Supplementary Note: Stepwise substitutions in a 69-residue minibinder against a ubiquitin-like domain-containing protein from Rhizophagus

The target is a ubiquitin-like domain-containing protein from the fungus Rhizophagus; the sequence used may be one domain of it. All structures and binding outcomes described here come from computer prediction, not from measurement.

Target sequence: MTEITLNCLIVPIGKLMNIPCIKVMQSITFYKASTYRELETVIQSRLGVPFNKIPLKFCIIQAESGIEKEMDGYDTFDEIFTSTEEPKAEHFHITVYPQSE

The modelled site is largely nonpolar. Strand residues Leu9, Met25 and Ile61, helical residues Cys21, Ile22 and Val24, and loop residues Val11, Pro12, Ile13 and Phe92 form most of it, while Glu68 and Glu90 add negative charge. The binder has three helices. It meets this surface with the loop after helix 1 (Leu16 to Ser19), one side of helix 2 and one side of helix 3.

Starting binder sequence: MLKRYIEELVKAFDGLPLSADLKERLKPYFIQAIKESDDPEDVEELIKVLRRGARKYKAYKERKKKKKQ

A model of the two together, with the target as the first chain:
Amino acid sequence: MTEITLNCLIVPIGKLMNIPCIKVMQSITFYKASTYRELETVIQSRLGVPFNKIPLKFCIIQAESGIEKEMDGYDTFDEIFTSTEEPKAEHFHITVYPQSE
Amino acid sequence: MLKRYIEELVKAFDGLPLSADLKERLKPYFIQAIKESDDPEDVEELIKVLRRGARKYKAYKERKKKKKQ
């Protein structure tokens, strides 16, 4: 059972515009077998009322380039983070946006 | 005061481990968040958080460079 820690950058746009600025960076530890839905739930809980029911979209930040990729092609974080490419604590790994609609 | 906060935010943001294209796309959203805020302590905390991230990345690059001998 492998845990990973991901540094998430929450973009204050749209429904997320008024989140407290201290909450824009979230460090989350969870199991590598976790899903997109599990990450969404944890972040919504961290944001709290009234932001806790806003649907979220995630993009993966590639470690060396810093370029975003949409997460919709991945089922679990095992698929994103293989044993040869562990997430580094000094990097950002995820950008978080409100889901349109 | 607002102009100084925007300058400090941009400087901190430029140091983050993100691509140049991503930095330029996200900066306007963070600038707008500062403009919308009623609380200067919250704005200062945002800048501190971004500066901390930039400092950690800079230190990481320095350690990685030194290990290549």

Each step below modifies the parent sequence, meaning the best design so far.

The first step combines two helix 2 substitutions, tyrosine 29 to aspartate and alanine 33 to histidine. Binding is predicted to stay about the same, so the parent sequence is kept. Tyr29 rests on the target's Val11 and Ile13, and Asp29 keeps only Ile13. His33 retains Ala33's contact with Pro12, adds Ile19 and Cys21, and hydrogen-bonds to the backbone of Met17 and Ile19. The gains at 33 may offset the loss of aromatic surface at 29.

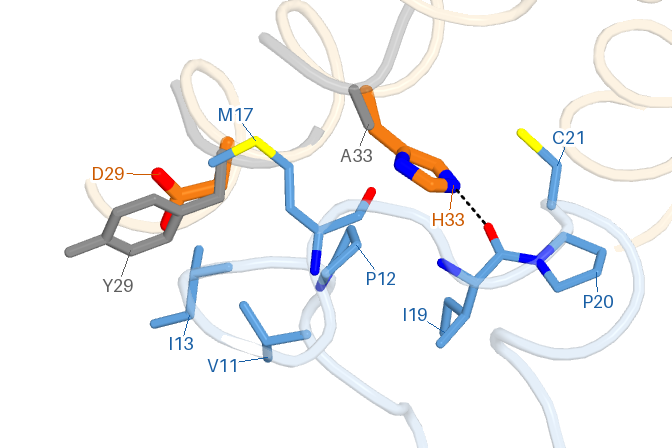
Close-up of tyrosine 29 to aspartate and alanine 33 to histidine, with the old side chains gray, the new ones orange and target residues including Val11, Pro12, Ile13 and Cys21 blue. Only one of the repeated predictions is pictured each time, with dashes for its possible hydrogen bonds; the text counts only contacts that most of the models share.

The next step makes two substitutions in helix 3, valine 49 to lysine and lysine 67 to leucine. The pair is predicted to bind better and becomes the parent sequence. Both Val49 and Lys49 contact the target's Met25, and residue 67 touches nothing steadily in either form. Nearby, Leu46 gains Met25, while Asp42 exchanges Cys21 for Ile22. Lysine's long hydrocarbon portion probably suits Met25, but the two substitutions are not separated.

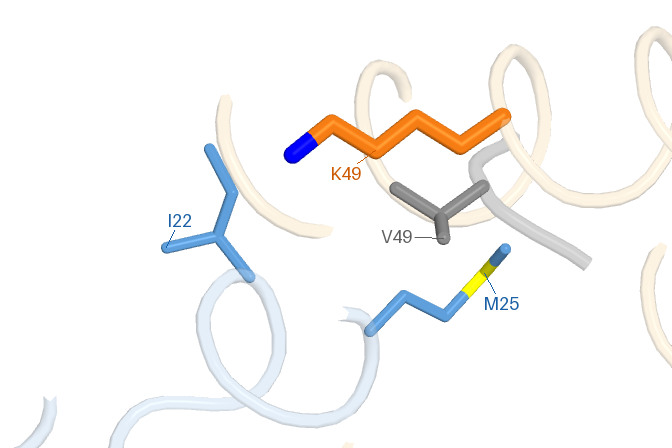
Close-up of valine 49 to lysine, with target residues Ile22 and Met25.

Leucine 22 to arginine, in helix 2, follows. The modelled interaction is essentially unchanged, and the parent sequence stands. Leu22 lies against the target's Glu68; Arg22 forms a salt bridge with it and also reaches Tyr97 through packing and a hydrogen bond. Meanwhile Ser19 loses its side-chain hydrogen bond to the backbone of Gly66. The new charge pairing suits Glu68, but that loss may cancel its benefit.

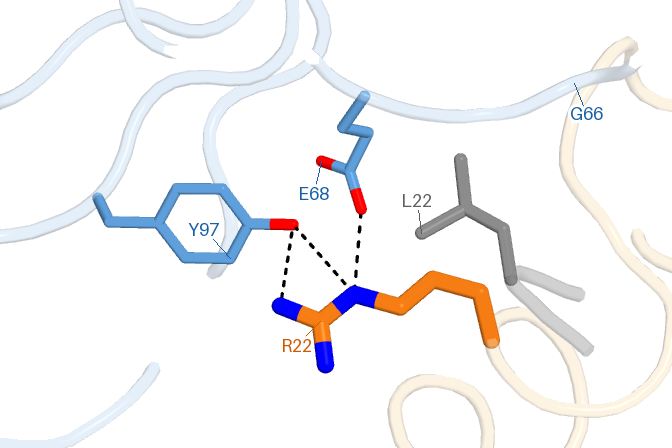
Close-up of leucine 22 to arginine, with target residues Gly66, Glu68 and Tyr97.

In the loop, leucine 18 to phenylalanine is tried next. It is predicted to bind about as well as the parent sequence, which is not replaced. Phe18 touches the same three target residues as Leu18: Leu9, Ile61 and Phe92. Binder residues Phe13 and Leu26 pick up Leu9 and Tyr97, while Ser19 again loses Gly66. Either large nonpolar side chain seems to satisfy this greasy patch.

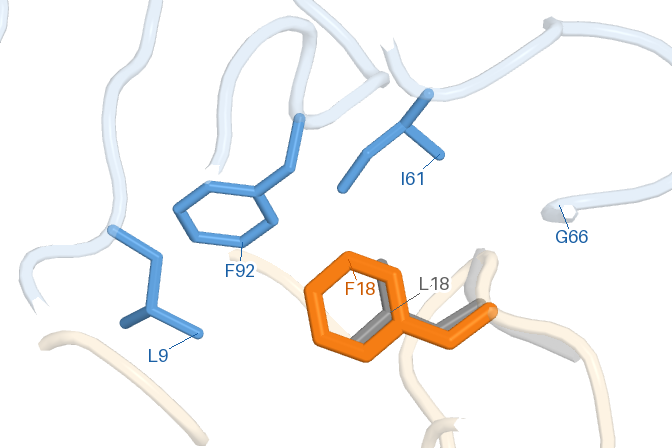
Close-up of leucine 18 to phenylalanine, with target residues Leu9, Ile61, Gly66 and Phe92.

The following step returns to helix 2 with tyrosine 29 to tryptophan. This substitution is predicted to bind worse, and the parent sequence remains. Tyr29 sits against the target's Val11, Pro12 and Ile13; Trp29 keeps Val11 and Ile13 but trades Pro12 for Met17. The contacts change little, so the larger ring system may simply fit less comfortably here.

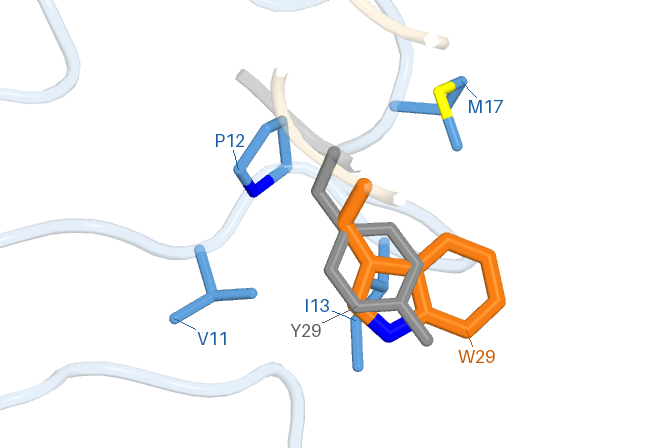
Close-up of tyrosine 29 to tryptophan, with target residues Val11, Pro12, Ile13 and Met17.

Valine 43 to phenylalanine, in helix 3, is the next substitution. It is predicted to diminish binding severely, and the parent sequence is retained. Val43 only grazes the target's Cys21, and Phe43 has no steady contact at all; Asp42 beside it also loses Ile22. So few lost contacts do not fully explain so large a drop, though the added bulk may be hard to accommodate.

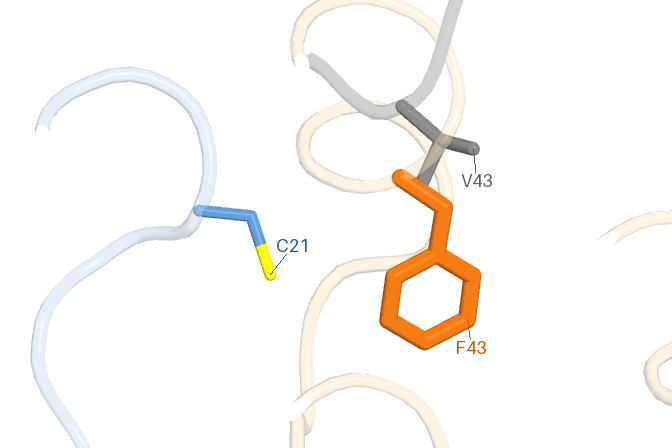
Close-up of valine 43 to phenylalanine, with target residue Cys21.

A paired step then changes leucine 16 to phenylalanine in the loop and arginine 25 to histidine in helix 2. Together they are predicted to bind more weakly, leaving the parent sequence in place. Position 16 stays against the target's Phe92 in both forms. Arg25, however, has a salt bridge with Glu68, whereas His25 makes only a marginal contact with Tyr97. Loss of that charge pairing is a plausible cause, but the phenylalanine cannot be cleared.

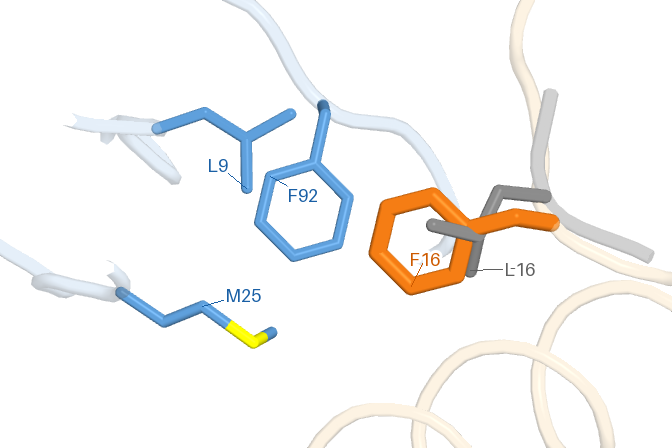
Close-up of leucine 16 to phenylalanine, with target residues Leu9, Met25 and Phe92.

Two loop leucines are substituted together next: leucine 16 to methionine and leucine 18 to methionine. The modelled interaction gets weaker, and the parent sequence carries on. Met16 still meets the target's Phe92, but Met18 holds only Ile61, where Leu18 also covers Leu9 and Phe92. Ser19 loses Ile67 and its hydrogen bond to the Gly66 backbone, and a new salt bridge between Lys64 and Glu85 does not compensate. Reduced nonpolar contact at 18 may contribute.

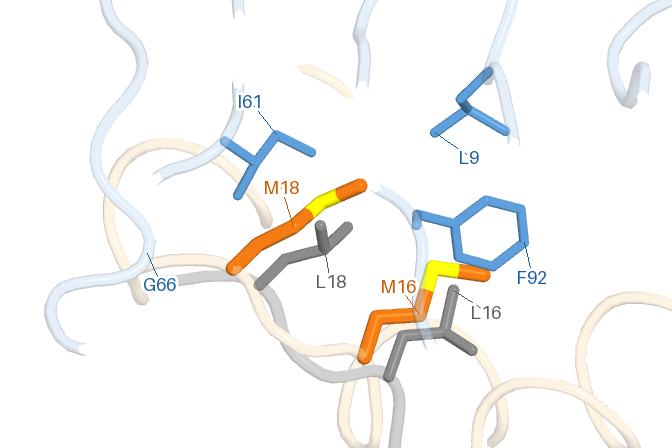
Close-up of leucine 16 to methionine and leucine 18 to methionine, with target residues Leu9, Ile61, Gly66 and Phe92.

The next step pairs glutamate 7 to lysine in helix 1 with glycine 53 to lysine in helix 3. The pair is predicted to bind more tightly and is adopted as the parent sequence. Residue 7 has no steady target contact before or after. Gly53 has none either, but Lys53 packs against Met25 and Phe92 and hydrogen-bonds to the backbone of Ala89. A side chain where there was none likely helps, although the share due to Lys7 is unknown.

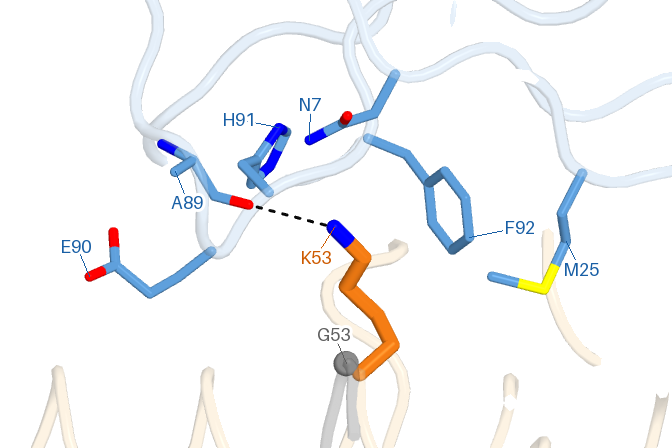
Close-up of glycine 53 to lysine, with target residues including Met25, Ala89 and Phe92.

Lysine 23 to valine and lysine 53 to methionine are then tested together. Binding is predicted to be about equal, so the parent sequence does not change. Residue 23 makes no steady contact in either form. Met53 gives up Lys53's hydrogen bond and its contact with the target's Met25, keeps Phe92, and gains Asn7 and Glu90. Nonpolar contact may therefore replace the hydrogen bond at this position.

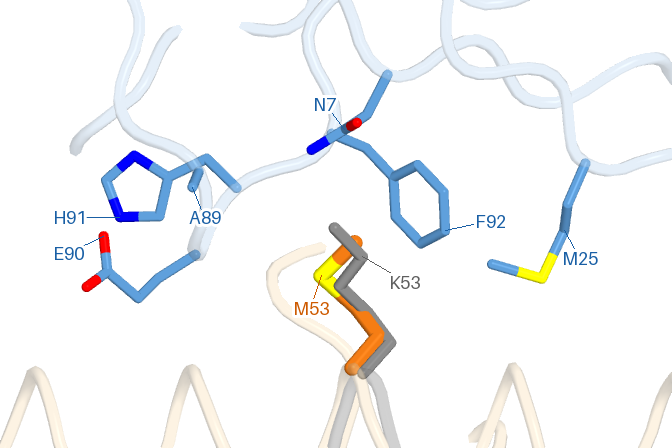
Close-up of lysine 53 to methionine, with target residues including Asn7, Met25, Ala89, Glu90 and Phe92.

Another pair joins proline 17 to tyrosine in the loop with alanine 33 to aspartate in helix 2. It is predicted to bind worse, and the parent sequence is kept. Pro17 packs on the target's His91 and Phe92. Tyr17 keeps His91, loses Phe92, and instead hydrogen-bonds to the backbone of Ala63, Glu64 and Ser65. Asp33 keeps Pro12 and adds Cys21. Leu18 also loses Phe92, so weaker cover of that ring may matter; the pair leaves this unresolved.

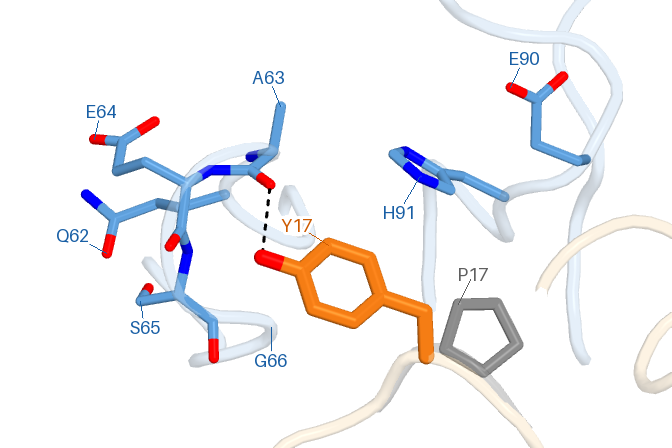
Close-up of proline 17 to tyrosine, with target residues including Ala63, Glu64, Ser65 and His91.

Next comes leucine 26 to tyrosine, in helix 2. The substitution is predicted to diminish binding, and the parent sequence holds. Leu26 packs on the target's Val11. Tyr26 keeps that contact and adds Leu9, Thr95 and Tyr97, with hydrogen bonds to Glu68 and Tyr97, while Ser19 loses its packing on Gly66. The contact list alone would not suggest a decline; the larger, more polar side chain may carry a cost that contacts do not show.

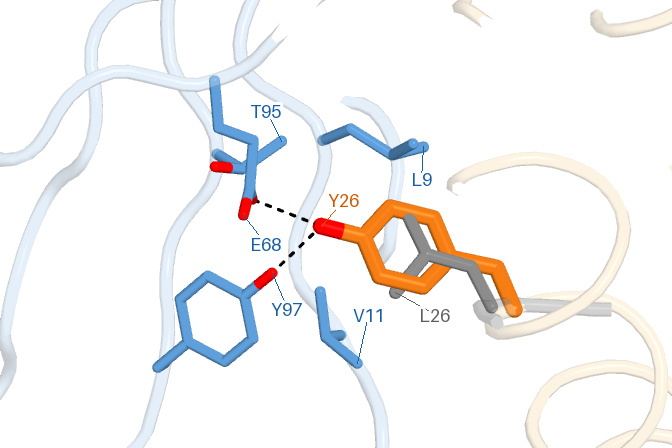
Close-up of leucine 26 to tyrosine, with target residues Leu9, Val11, Glu68, Thr95 and Tyr97.

Arginine 63 to histidine, late in helix 3, is the following substitution. Predicted binding barely moves, and the parent sequence is unchanged. Arg63 forms a salt bridge with the target's Glu90, and His63 makes no steady contact. This charge pair may add little overall, as salt bridges exposed to water often do.

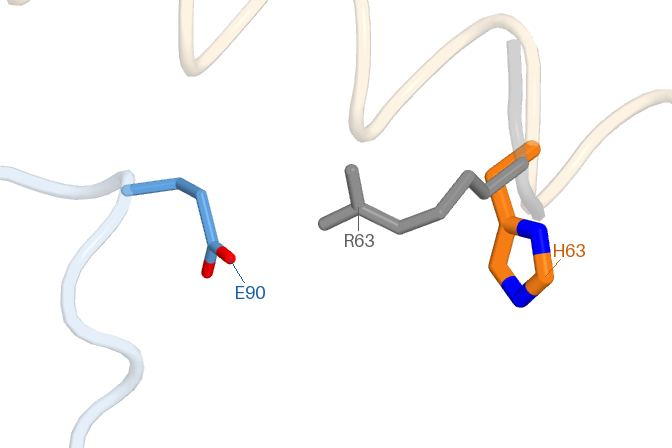
Close-up of arginine 63 to histidine, with target residue Glu90.

A further step combines leucine 18 to asparagine in the loop with phenylalanine 30 to methionine in helix 2. The two are predicted to bind more weakly, and the parent sequence stays. Asn18 keeps the target's Phe92, gains His91 and a hydrogen bond to the Phe92 backbone, but loses Ile61. Met30 retains Leu9 and Val24 while losing Val11 and Pro12, and Ser19 loses Gly66. Less nonpolar cover is a likely factor, with neither substitution singled out.

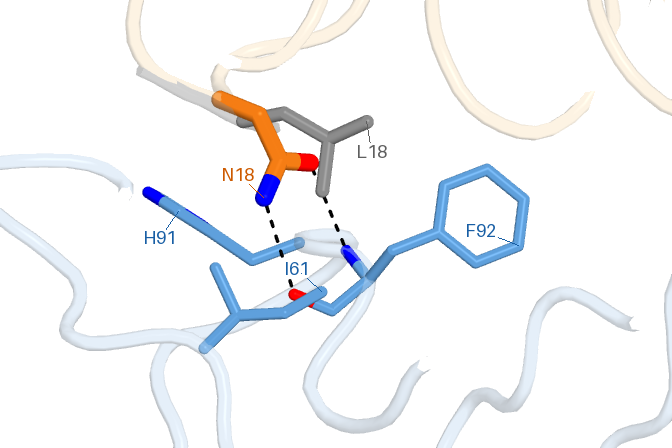
Close-up of leucine 18 to asparagine, the old binder laid onto the new pose, with target residues Ile61, His91 and Phe92.

Leucine 18 to valine and leucine 22 to glutamine are next made together. This pair is predicted to bind far worse, and the parent sequence remains. Val18 still touches the target's Ile61 but not Phe92. Gln22 keeps its packing on Glu68 and adds a hydrogen bond to it, while Ser19 loses Ile67. The smaller side chain at 18 may leave the nonpolar patch underfilled, yet these contacts hardly account for the size of the fall.

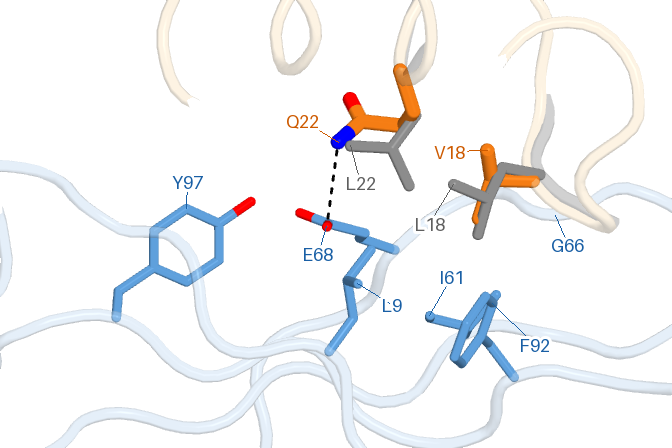
Close-up of leucine 18 to valine and leucine 22 to glutamine, with target residues including Ile61, Glu68 and Phe92.

The step after that is a single loop substitution, proline 17 to serine. It is predicted to boost binding and becomes the parent sequence. Pro17 packs on the target's His91 and Phe92; Ser17 keeps His91 and hydrogen-bonds to the Phe92 backbone. Phe13 gains Leu9 and Lys56 gains Glu90, though Leu18 loses Phe92. A small polar side chain that can hydrogen-bond to the backbone appears to suit this spot.

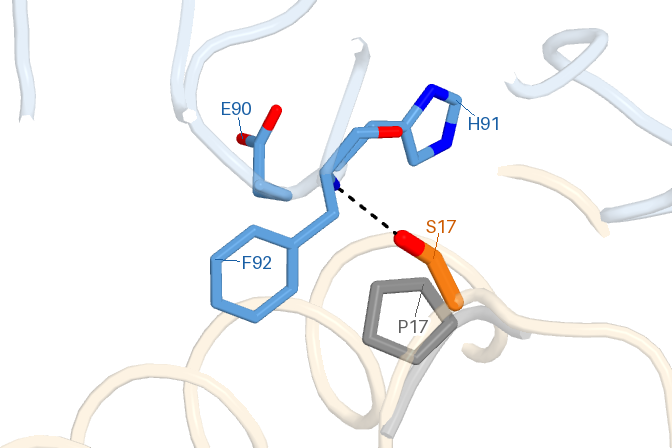
Close-up of proline 17 to serine, with target residues Glu90, His91 and Phe92.

Helix 3 then receives leucine 46 to phenylalanine and tyrosine 57 to glutamate. The modelled interaction gets much weaker, and the parent sequence is not replaced. Phe46 touches the same target residues as Leu46: Cys21, Val24 and Met25. Glu57 exchanges Tyr57's packing on His91 for a hydrogen bond to it. Ser17 loses its hydrogen bond to the Phe92 backbone, and Phe13 loses Leu9. Lost aromatic surface at 57 may contribute, but the pair cannot be divided.

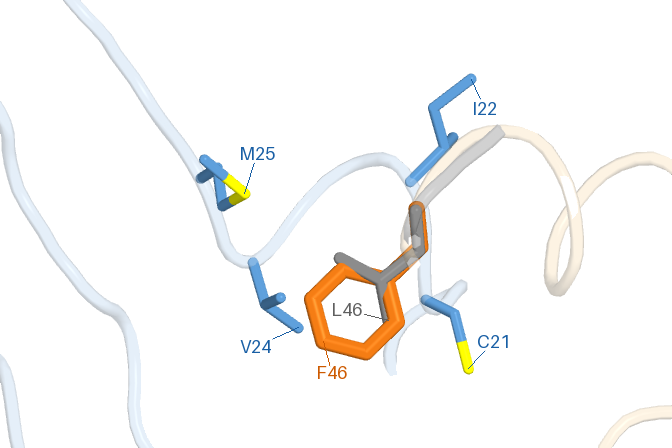
Close-up of leucine 46 to phenylalanine, with target residues Cys21, Ile22, Val24 and Met25.

The best design is therefore the one carrying lysine 7, serine 17, lysine 49, lysine 53 and leucine 67. It is predicted to bind far better than the starting binder.

Final binder sequence: MLKRYIKELVKAFDGLSLSADLKERLKPYFIQAIKESDDPEDVEELIKKLRRKARKYKAYKERKKKLKQ

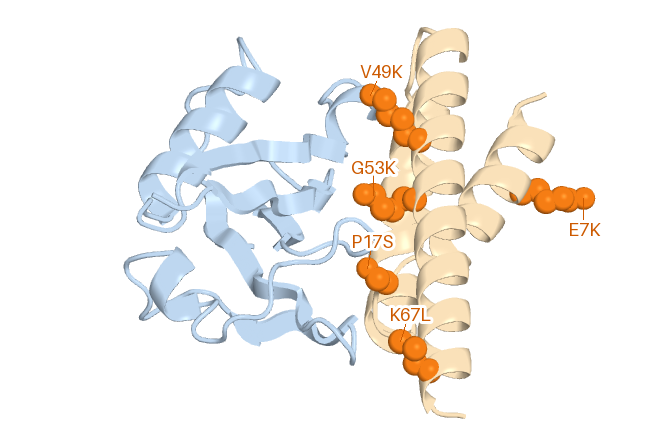
The whole final complex, with the target pale blue, the binder pale orange and the side chains that differ from the start shown as orange spheres.

Taken together, the predictions favor a binder that covers the target's nonpolar surface with well-sized side chains and places polar or basic groups around it. In the loop, position 18 wants a large nonpolar residue: leucine and phenylalanine score alike, while methionine, asparagine and valine appear only in weaker pairs. Leucine at 16 meets Phe92, and serine at 17 is favored over proline. In helix 2, Leu26, Tyr29 and Phe30 cover the patch around Leu9, Val11 and Pro12. Position 22 accepts leucine or arginine, and Arg25 pairs with Glu68. In helix 3, Leu46 sits on Cys21, Val24 and Met25, and Tyr57 on His91. Lysine is favored at 49 and 53, though each arrived with a second substitution, and methionine serves about equally at 53. Arg63 appears dispensable.

The clearest things to avoid are phenylalanine at 43, tryptophan at 29 and tyrosine at 26, each predicted to be harmful by itself. Added bulk is thus risky along the helices, even when it brings new contacts. Extra hydrogen bonds are no guarantee either: the one at serine 17 accompanies a gain, while those at tyrosine 26 accompany a loss.